# Mutating an antibody Fv against a Sporanaerobium hydrogeniformans HTH LytTR-type domain-containing protein

Target sequence: MTTKNKQLQVAVSRILYADYQDRCVCIHLKDCTVPVSGSFATLCGLLGPYPQFQPCFKGVLVNLKEVRELGGDSLVLKNGERLPVSRRLQRQVQQQRLSLAEGSLRGEWL

Starting Fv, numbered sequentially along each chain: VH: EVQLVESGGGLVQPGGSLRLSCAASGFTFRRYALNWVRQAPGKGLEWVGFIGTKLFNYTTEYSTSVKGRFTISRDNSKNTLYLQMNSLRAEDTAVYYCARAENGSQLTFWGQGTLVTVSS VL: DIQMTQSPSSLSASVGDRVTITCRASSSVYTFHWYQQKPGKAPKLLIYDADELYSGVPSRFSGSGSGTDYTLTISSLQPEDFATYYCQQYKDDLITFGQGTKLEIK

Folding the sequences together gives this model.
Amino acid sequence: MTTKNKQLQVAVSRILYADYQDRCVCIHLKDCTVPVSGSFATLCGLLGPYPQFQPCFKGVLVNLKEVRELGGDSLVLKNGERLPVSRRLQRQVQQQRLSLAEGSLRGEWL
Amino acid sequence: EVQLVESGGGLVQPGGSLRLSCAASGFTFRRYALNWVRQAPGKGLEWVGFIGTKLFNYTTEYSTSVKGRFTISRDNSKNTLYLQMNSLRAEDTAVYYCARAENGSQLTFWGQGTLVTVSS
Amino acid sequence: DIQMTQSPSSLSASVGDRVTITCRASSSVYTFHWYQQKPGKAPKLLIYDADELYSGVPSRFSGSGSGTDYTLTISSLQPEDFATYYCQQYKDDLITFGQGTKLEIK
Repeated sequence: MTTKNKQLQVAVSRILYADYQDRCVCIHLKDCTVPVSGSFATLCGLLGPYPQFQPCFKGVLVNLKEVRELGGDSLVLKNGERLPVSRRLQRQVQQQRLSLAEGSLRGEWL
Repeated sequence: EVQLVESGGGLVQPGGSLRLSCAASGFTFRRYALNWVRQAPGKGLEWVGFIGTKLFNYTTEYSTSVKGRFTISRDNSKNTLYLQMNSLRAEDTAVYYCARAENGSQLTFWGQGTLVTVSS
Repeated sequence: DIQMTQSPSSLSASVGDRVTITCRASSSVYTFHWYQQKPGKAPKLLIYDADELYSGVPSRFSGSGSGTDYTLTISSLQPEDFATYYCQQYKDDLITFGQGTKLEIK
């Protein structure tokens, strides 16, 4: 798992979002989309240690470090792709994104 | 393996209509946005348009050169992408490719194309 | 619409040469990609997101740039690199290709 943990950290930095539709869970990477076995809840649990991952829509978990622009009912990723954002979750997404920016300023500069 | 195979090209008169198909296999079709790209003989690539996934209600966008004349659709139960071309013009003569878009709009897999010739 | 202008339109080079192809966007873009196309074949992705090497692409290919100015470099030209190269931008649900650069091997 130590070697897999290093590979997971590299894969995490390349994850744009994960979603669940039609009983299928997919991780969307910068270069491909990977179907995964298991539940969406299990995937969210595995990504739980990484604060950049935030629910933004039913069955959608976004990497906030990859967000270019957050709107009222959608967001735009740095790659230009749009994701829906539910009105119920919009405020949480905004607050978590701000929290990540504040944490970065208080932490080591890189 | 991922395959995309275009069909339905042929000779058509100006003002006519034609429907192209793109049969997909080797991947979960419904999970990907799909594009049409064309290339006139001896010329460069020209994007025609795309169709998205269910997450965005299968939204479509078109280049200005075809908007209003061309319609992109998909049938996820048949793993097939379509291009309905109406009011065809001589400048629509091209090889038409379908292509699978990745999460950054890069087009990773392409078909071999189908030729559409619009000639009076 | 964003216009994409490639330079040069064509060039000849020898095996082993370092080759540079540039692409300029009329305004800033969200993502930028490079493709290779050989005669009679569909295009192939080389570089995505300006500088990321696509799987299976030889390491002699590299990309750089940001904003409006982007560069594709072949560090040591090989005979199989004879092809036409296209840049692609994406912004606001629209894709635009450059006009192409034809690379001929001397």

Nothing here was measured: all structures and effects on binding are computed predictions.

## Light Y30W/T31S

Light Tyr30 rests against the target's Arg68, Val76 and Gly80, and light Thr31 against Asn79. Is the Y30W/T31S mutant predicted to bind more strongly?

No, it appears to bind far more weakly. It has no reliable modelled pose, so contacts cannot explain the loss. The starting design remains the template.

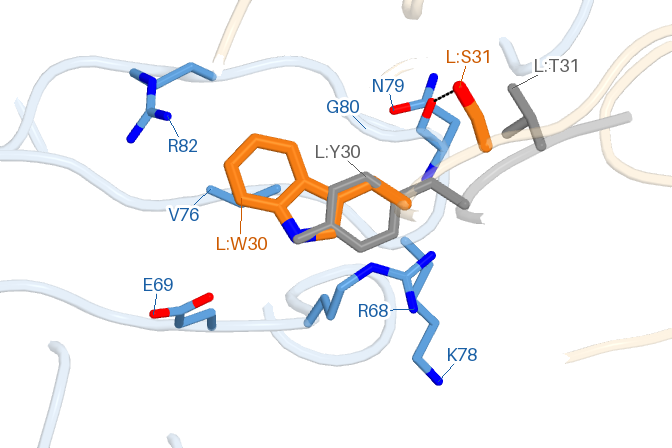
Light Y30W/T31S near target Arg68, Val76 and Asn79, with old side chains gray, new ones orange and target residues blue. Throughout, dashed lines are the polar contacts of just the one model drawn; the text follows the consensus of the predictions, so the two can differ.

## Heavy E102Q/G104V

In CDR-H3, heavy Glu102 grazes the target's Cys32, and heavy Gly104 grazes Asn79. Does E102Q/G104V weaken the predicted interaction?

No, it tightens, and this mutant becomes the template. Gln102 packs against target Asp31 and Cys32 and hydrogen-bonds to Thr33, while Val104 meets Glu81. Heavy Asn103 trades several hydrogen bonds for one to the target's Lys30 backbone. Removing a negative charge beside Asp31 and adding packing may both help.

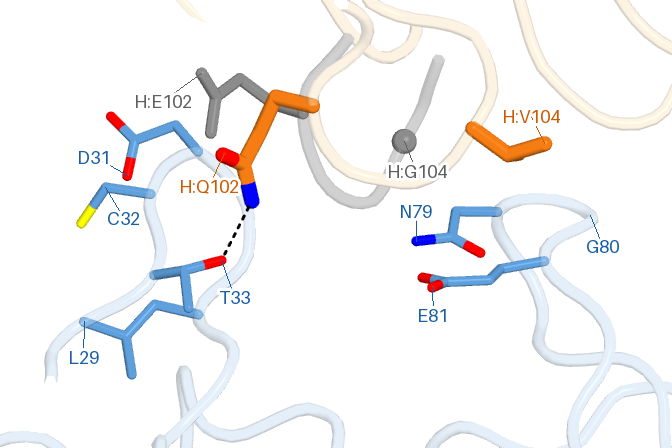
Heavy E102Q/G104V near target Asp31, Cys32, Thr33 and Glu81.

## Heavy R30S and light Y30W

Heavy Arg30 forms a salt bridge with the target's Asp22, and light Tyr30 contacts Arg68 and Gly80. What is the likely effect of R30S/Y30W?

Likely a gain in binding, and both mutations enter the template. Ser30 gives up the bridge, but Trp30 covers target Val76 as well as Arg68 and Gly80. The broader ring may supply the gain, and tryptophan alone seems not to explain the first mutant's loss.

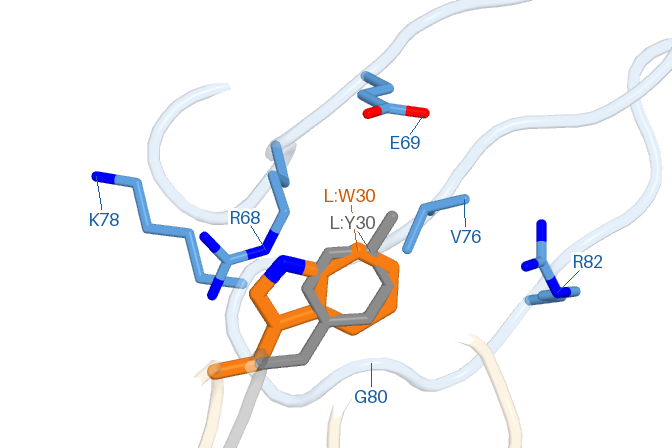
Light Y30W near target Arg68, Val76 and Gly80.

## Heavy R31Y and light W30T

Heavy Arg31 pairs with the target's Asp19 and hydrogen-bonds to the Gln21 and Cys24 backbone. Light Trp30 covers Arg68, Val76 and Gly80. Would R31Y/W30T hurt binding?

Yes, it is predicted to hurt badly. Tyr31 packs nearby without those polar bonds, and Thr30 reaches only target Asn79. Two anchors probably go at once.

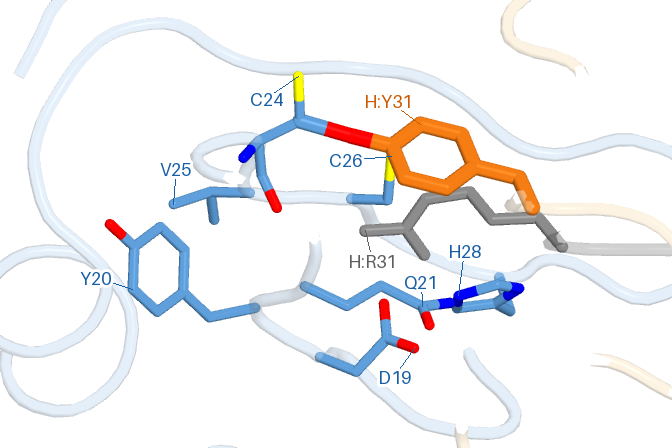
Heavy R31Y near target Asp19, Gln21, Cys24 and Cys26.

## Heavy L55V/F56Y

In CDR-H2, heavy Leu55 touches the target's Gln21, Val60 and Pro84, while heavy Phe56 touches Ser74, Arg82, Leu83 and Pro84. Is L55V/F56Y predicted to be enhancing, neutral or detrimental?

Detrimental. Val55 keeps only target Pro84, and Tyr56 only Arg82, albeit with a hydrogen bond. A shorter side chain and an added hydroxyl may each suit this largely nonpolar patch poorly.

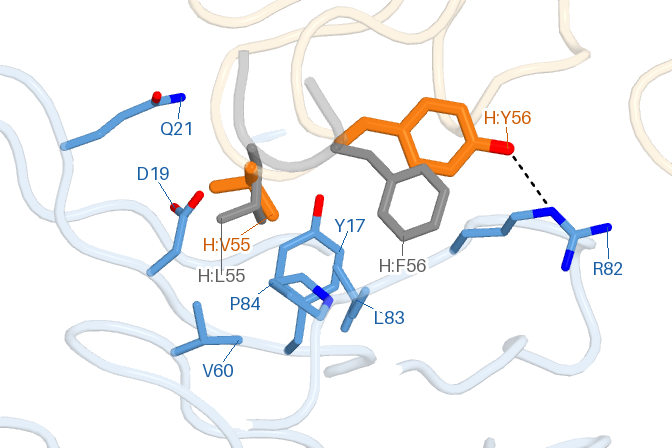
Heavy L55V/F56Y near target Val60, Arg82, Leu83 and Pro84.

## Heavy N103G/Q106M

Heavy Asn103 hydrogen-bonds to the target's backbone at Leu29 and Lys30, and heavy Gln106 at Lys30. Is the N103G/Q106M mutant predicted to bind more strongly?

Yes, it appears to, and it becomes the template. Those bonds vanish, but Met106 lies against target Asp31 and heavy Gln102 gains a bond to the Cys32 backbone. Glycine may let the loop settle better, though neither mutation is tested alone.

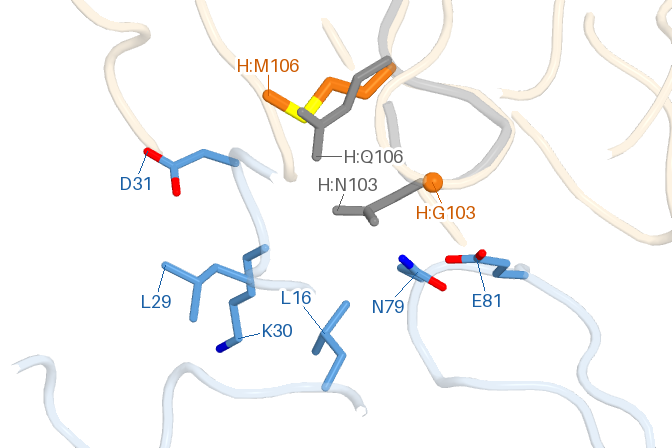
Heavy N103G/Q106M near target Leu29, Lys30 and Asp31.

## Light W30D/Y48N

Light Trp30 spans the target's Arg68, Val76 and Gly80. Light Tyr48, a framework residue, hydrogen-bonds to Arg14 and touches Asp31. Does W30D/Y48N weaken the predicted interaction?

Yes, greatly. Asp30 gains a salt bridge to target Arg68 but leaves Val76 and Gly80, and Asn48 makes no lasting contact. Charge pairing apparently cannot replace the two rings.

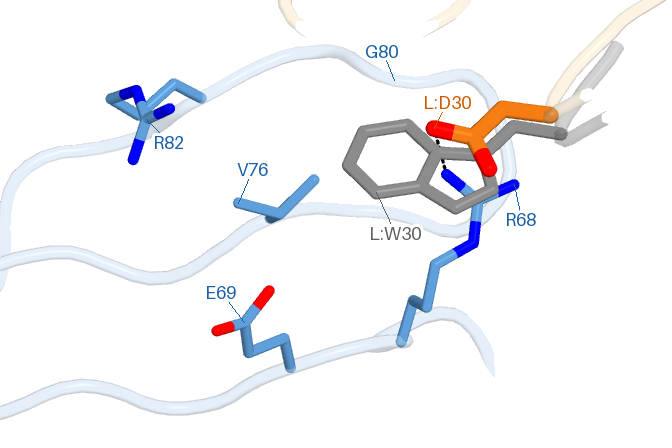
Light W30D near target Arg68, Val76 and Gly80.

## Heavy F56I and light Y48R

Heavy Phe56 lies across the target's Ser74 and Arg82 through Pro84, while light Tyr48 contacts Arg14 and Asp31. What is the likely effect of F56I/Y48R?

Likely no real change in binding, so the template stays. Ile56 touches only target Arg82, and Arg48 forms a salt bridge with Asp31. The bridge may offset lost packing, or that packing may matter little.

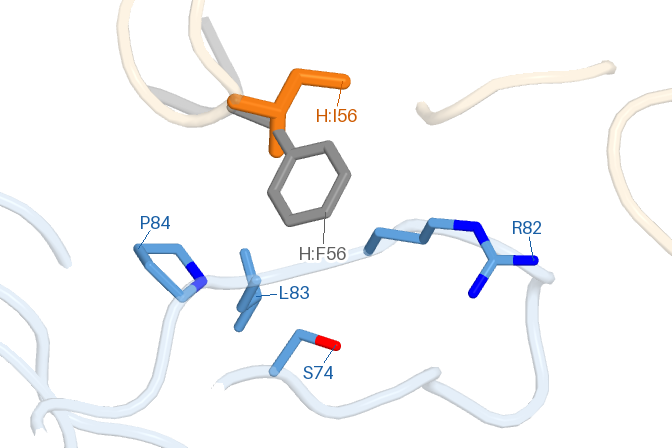
Heavy F56I near target Ser74, Arg82, Leu83 and Pro84.

## Heavy K54R and light T31R

Heavy Lys54 pairs with the target's Asp22, and light Thr31 sits against Asn79. Would K54R/T31R hurt binding?

Yes, it is predicted to hurt. Arg54 keeps the bridge and light Arg31 adds a bond to the target's Asn79 backbone, but light Trp30 loses its backbone hydrogen bond to Arg68. The long arginine in CDR-L1 may disturb its neighbor.

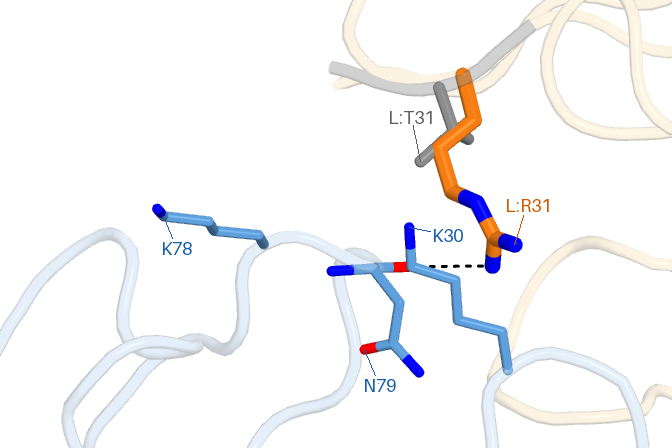
Light T31R near target Lys78 and Asn79.

## Heavy R31V and light W30Y

Heavy Arg31 engages the target's Asp19, Gln21, Cys24 and Cys26, and light Trp30 covers Arg68, Val76 and Gly80. How does R31V/W30Y classify for predicted affinity: enhancing, neutral or detrimental?

Detrimental. Val31 touches only target Cys24. Tyr30 keeps Arg68 and hydrogen-bonds to Glu69 but loses Val76 and Gly80. Both the missing charge and the smaller ring plausibly contribute.

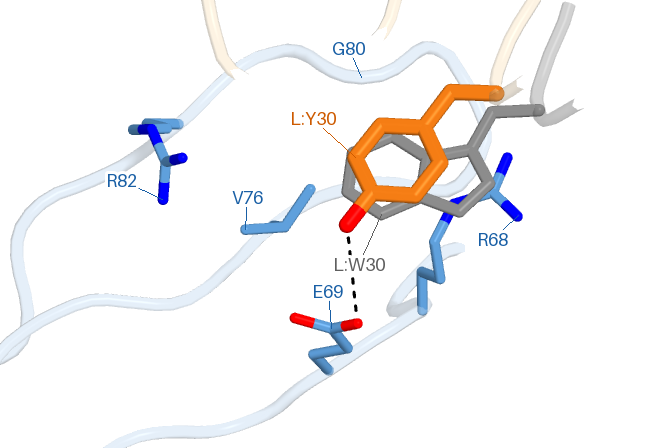
Light W30Y near target Arg68, Glu69, Val76 and Gly80.

## Heavy S30L and light T31N

Heavy Ser30 just brushes the target's Asp22, and light Thr31 contacts Asn79. Is the S30L/T31N mutant predicted to bind more strongly?

No, it appears comparable and is not kept. Leu30 leans on target Asp22, while Asn31 retains Asn79 and bonds to the Lys78 backbone. These added contacts seem to be worth little.

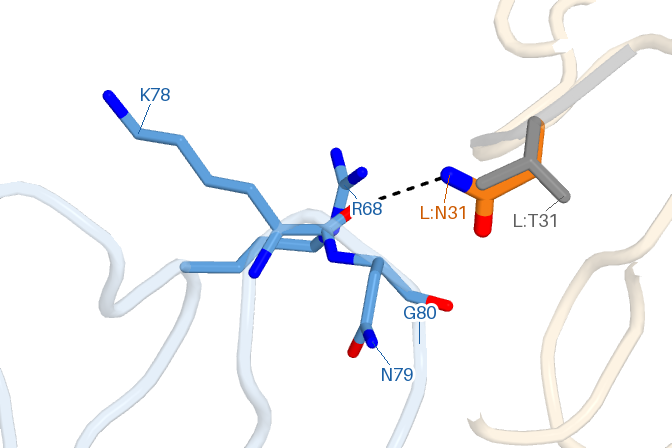
Light T31N near target Lys78 and Asn79.

## Heavy V104Y and light Y48K

Heavy Val104 nestles against the target's Gly80 and Glu81, while light Tyr48 contacts Arg14 and Asp31. Does V104Y/Y48K weaken the predicted interaction?

Yes, it does. Tyr104 shifts from target Gly80 toward Arg82, and Lys48 pairs with Asp31, which heavy Met106 no longer touches. Arg48 made a similar exchange in a neutral mutant, so tyrosine's bulk is the likelier cause.

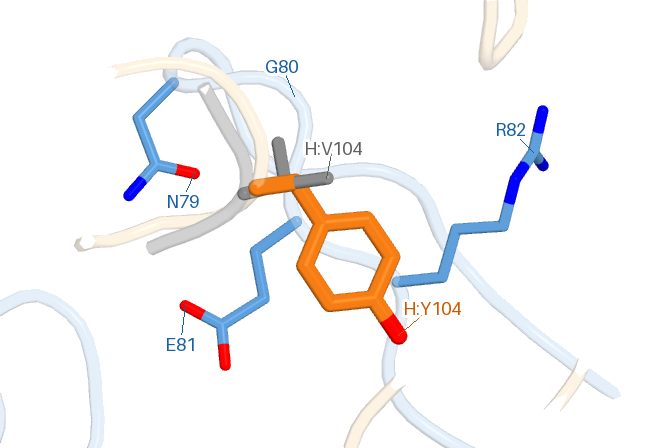
Heavy V104Y near target Gly80, Glu81 and Arg82.

## Heavy F56V and light D92Y

Heavy Phe56 contacts the target's Ser74 and Arg82 through Pro84, and light Asp92 skims Arg82. What is the likely effect of F56V/D92Y?

Likely no real change in binding, and the template stands. Val56 retains only target Arg82, while Tyr92 hydrogen-bonds to Glu69. Again, the phenyl ring looks replaceable.

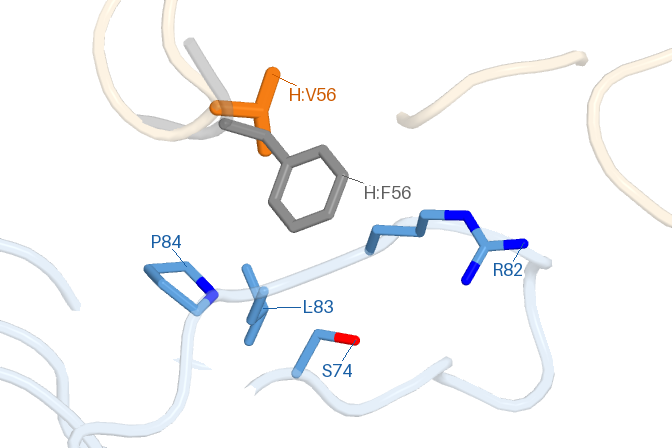
Heavy F56V near target Arg82, Leu83 and Pro84.

## Heavy Q102R/M106N

Heavy Gln102 hydrogen-bonds to the target's Cys32 backbone and Thr33, and both it and heavy Met106 touch Asp31. Would Q102R/M106N hurt binding?

Yes, it is predicted to hurt severely. Arg102 manages only a bond to the target's Asp31 backbone, and Asn106 has no stable contact. This loop seems to reward close fit more than opposite charge.

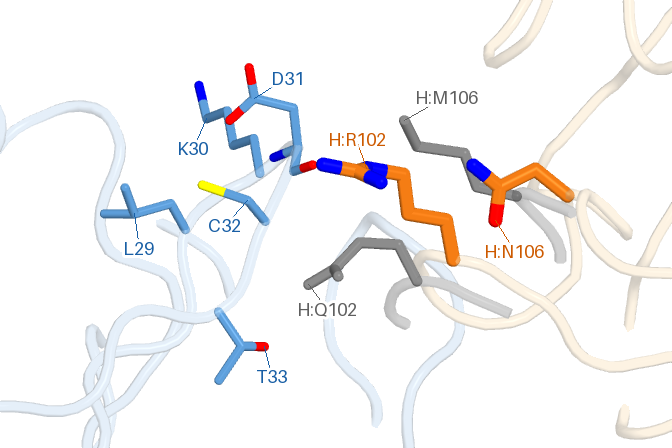
Heavy Q102R/M106N near target Asp31, Cys32 and Thr33.

## Heavy V104N and light D93N

Heavy Val104 meets the target's Gly80 and Glu81, and light Asp93 forms a salt bridge with Arg82. Is the predicted effect of V104N/D93N enhancing, neutral or detrimental?

Detrimental. Asn104 bonds to the target's Gly80 backbone and Asn93 to Arg82. Neutral hydrogen bonds probably repay less than the nonpolar packing and salt bridge they replace.

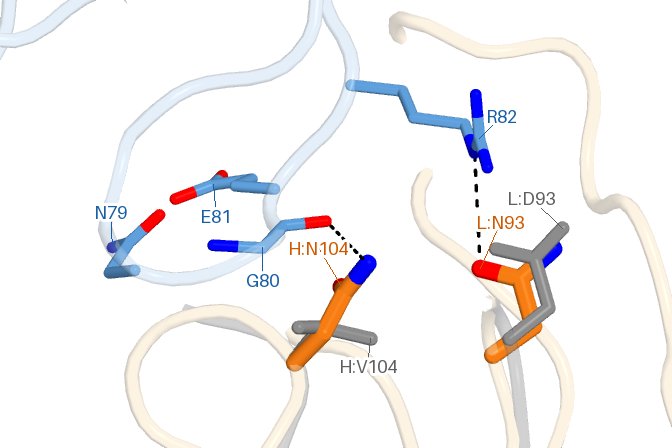
Heavy V104N and light D93N near target Gly80, Glu81 and Arg82.

## Heavy K54N/V104I

Heavy Lys54 pairs with the target's Asp22, and heavy Val104 touches Gly80 and Glu81. Is the K54N/V104I mutant predicted to bind more strongly?

No, it appears comparable, so the template stays. Ile104, branched and nonpolar like valine, preserves both contacts. Asn54 loses the bridge, suggesting that target Asp22 is a dispensable partner.

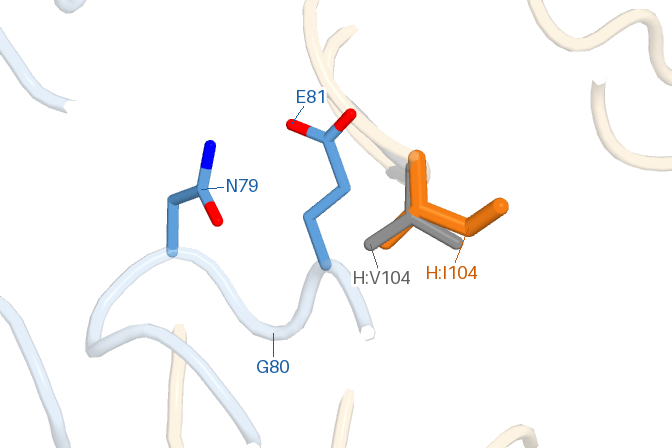
Heavy V104I near target Gly80 and Glu81.

## Heavy F56V and light D51S

Heavy Phe56 rests on the target's Ser74 and Arg82 through Pro84, whereas light Asp51 has no consistent contact. Does F56V/D51S weaken the predicted interaction?

No, it is essentially unaffected, and the template is unchanged. Val56 only grazes target Arg82 and Ser51 makes no steady contact either. With no new contact to compensate, the ring apparently contributes little.

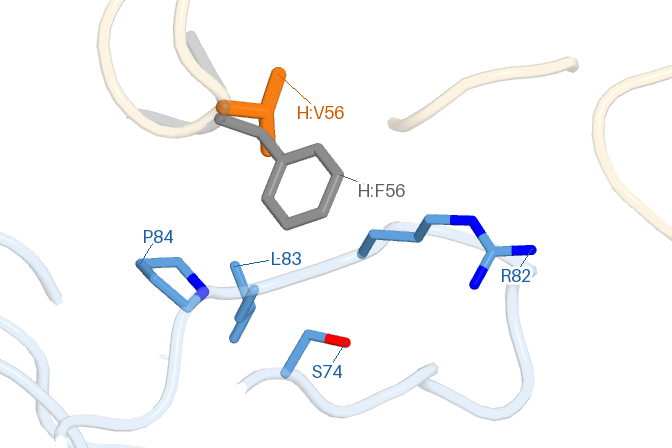
Heavy F56V near target Ser74, Arg82, Leu83 and Pro84.

## What the target wants from a binder

The best design carries heavy R30S/E102Q/N103G/G104V/Q106M and light Y30W. Its modelled interface is confident, and it is predicted to bind far more strongly than the start.

Final sequence: VH: EVQLVESGGGLVQPGGSLRLSCAASGFTFSRYALNWVRQAPGKGLEWVGFIGTKLFNYTTEYSTSVKGRFTISRDNSKNTLYLQMNSLRAEDTAVYYCARAQGVSMLTFWGQGTLVTVSS VL: DIQMTQSPSSLSASVGDRVTITCRASSSVWTFHWYQQKPGKAPKLLIYDADELYSGVPSRFSGSGSGTDYTLTISSLQPEDFATYYCQQYKDDLITFGQGTKLEIK

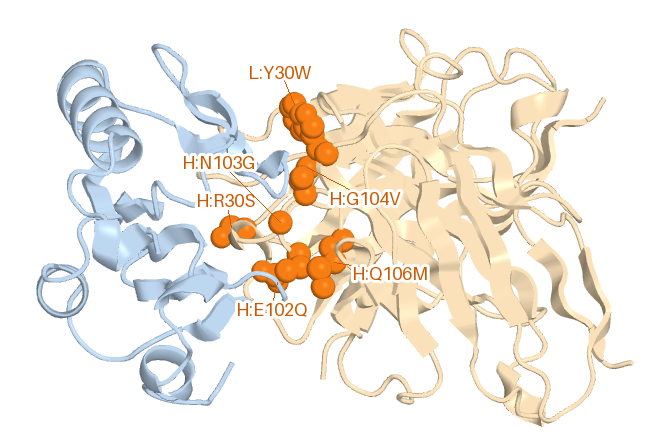
The final complex, with the target pale blue, the binder pale orange and side chains that differ from the start as orange spheres.

Because mutations come in pairs, individual roles are inferred. The predictions favor arginine at heavy 31 for target Asp19 and the nearby backbone, tryptophan at light 30 over target Arg68, Val76 and Gly80, and aspartate at light 93 opposite target Arg82. In heavy CDR-H3 they favor Gln102, Gly103 and Met106, which together fit the target's Asp31 to Thr33 stretch, plus valine or isoleucine at heavy 104 against target Gly80 and Glu81.

Heavy Leu55 and light Thr31 and Tyr48 look worth keeping, although asparagine at light 31 and arginine at light 48 appear tolerated. The salt bridges to target Asp22 seem optional, and heavy 56 accepts smaller nonpolar side chains.

The predictions disfavor shrinking light 30, removing the heavy 31 charge, putting tyrosine or asparagine at heavy 104, and trading close packing for a lone hydrogen bond or salt bridge at these key positions.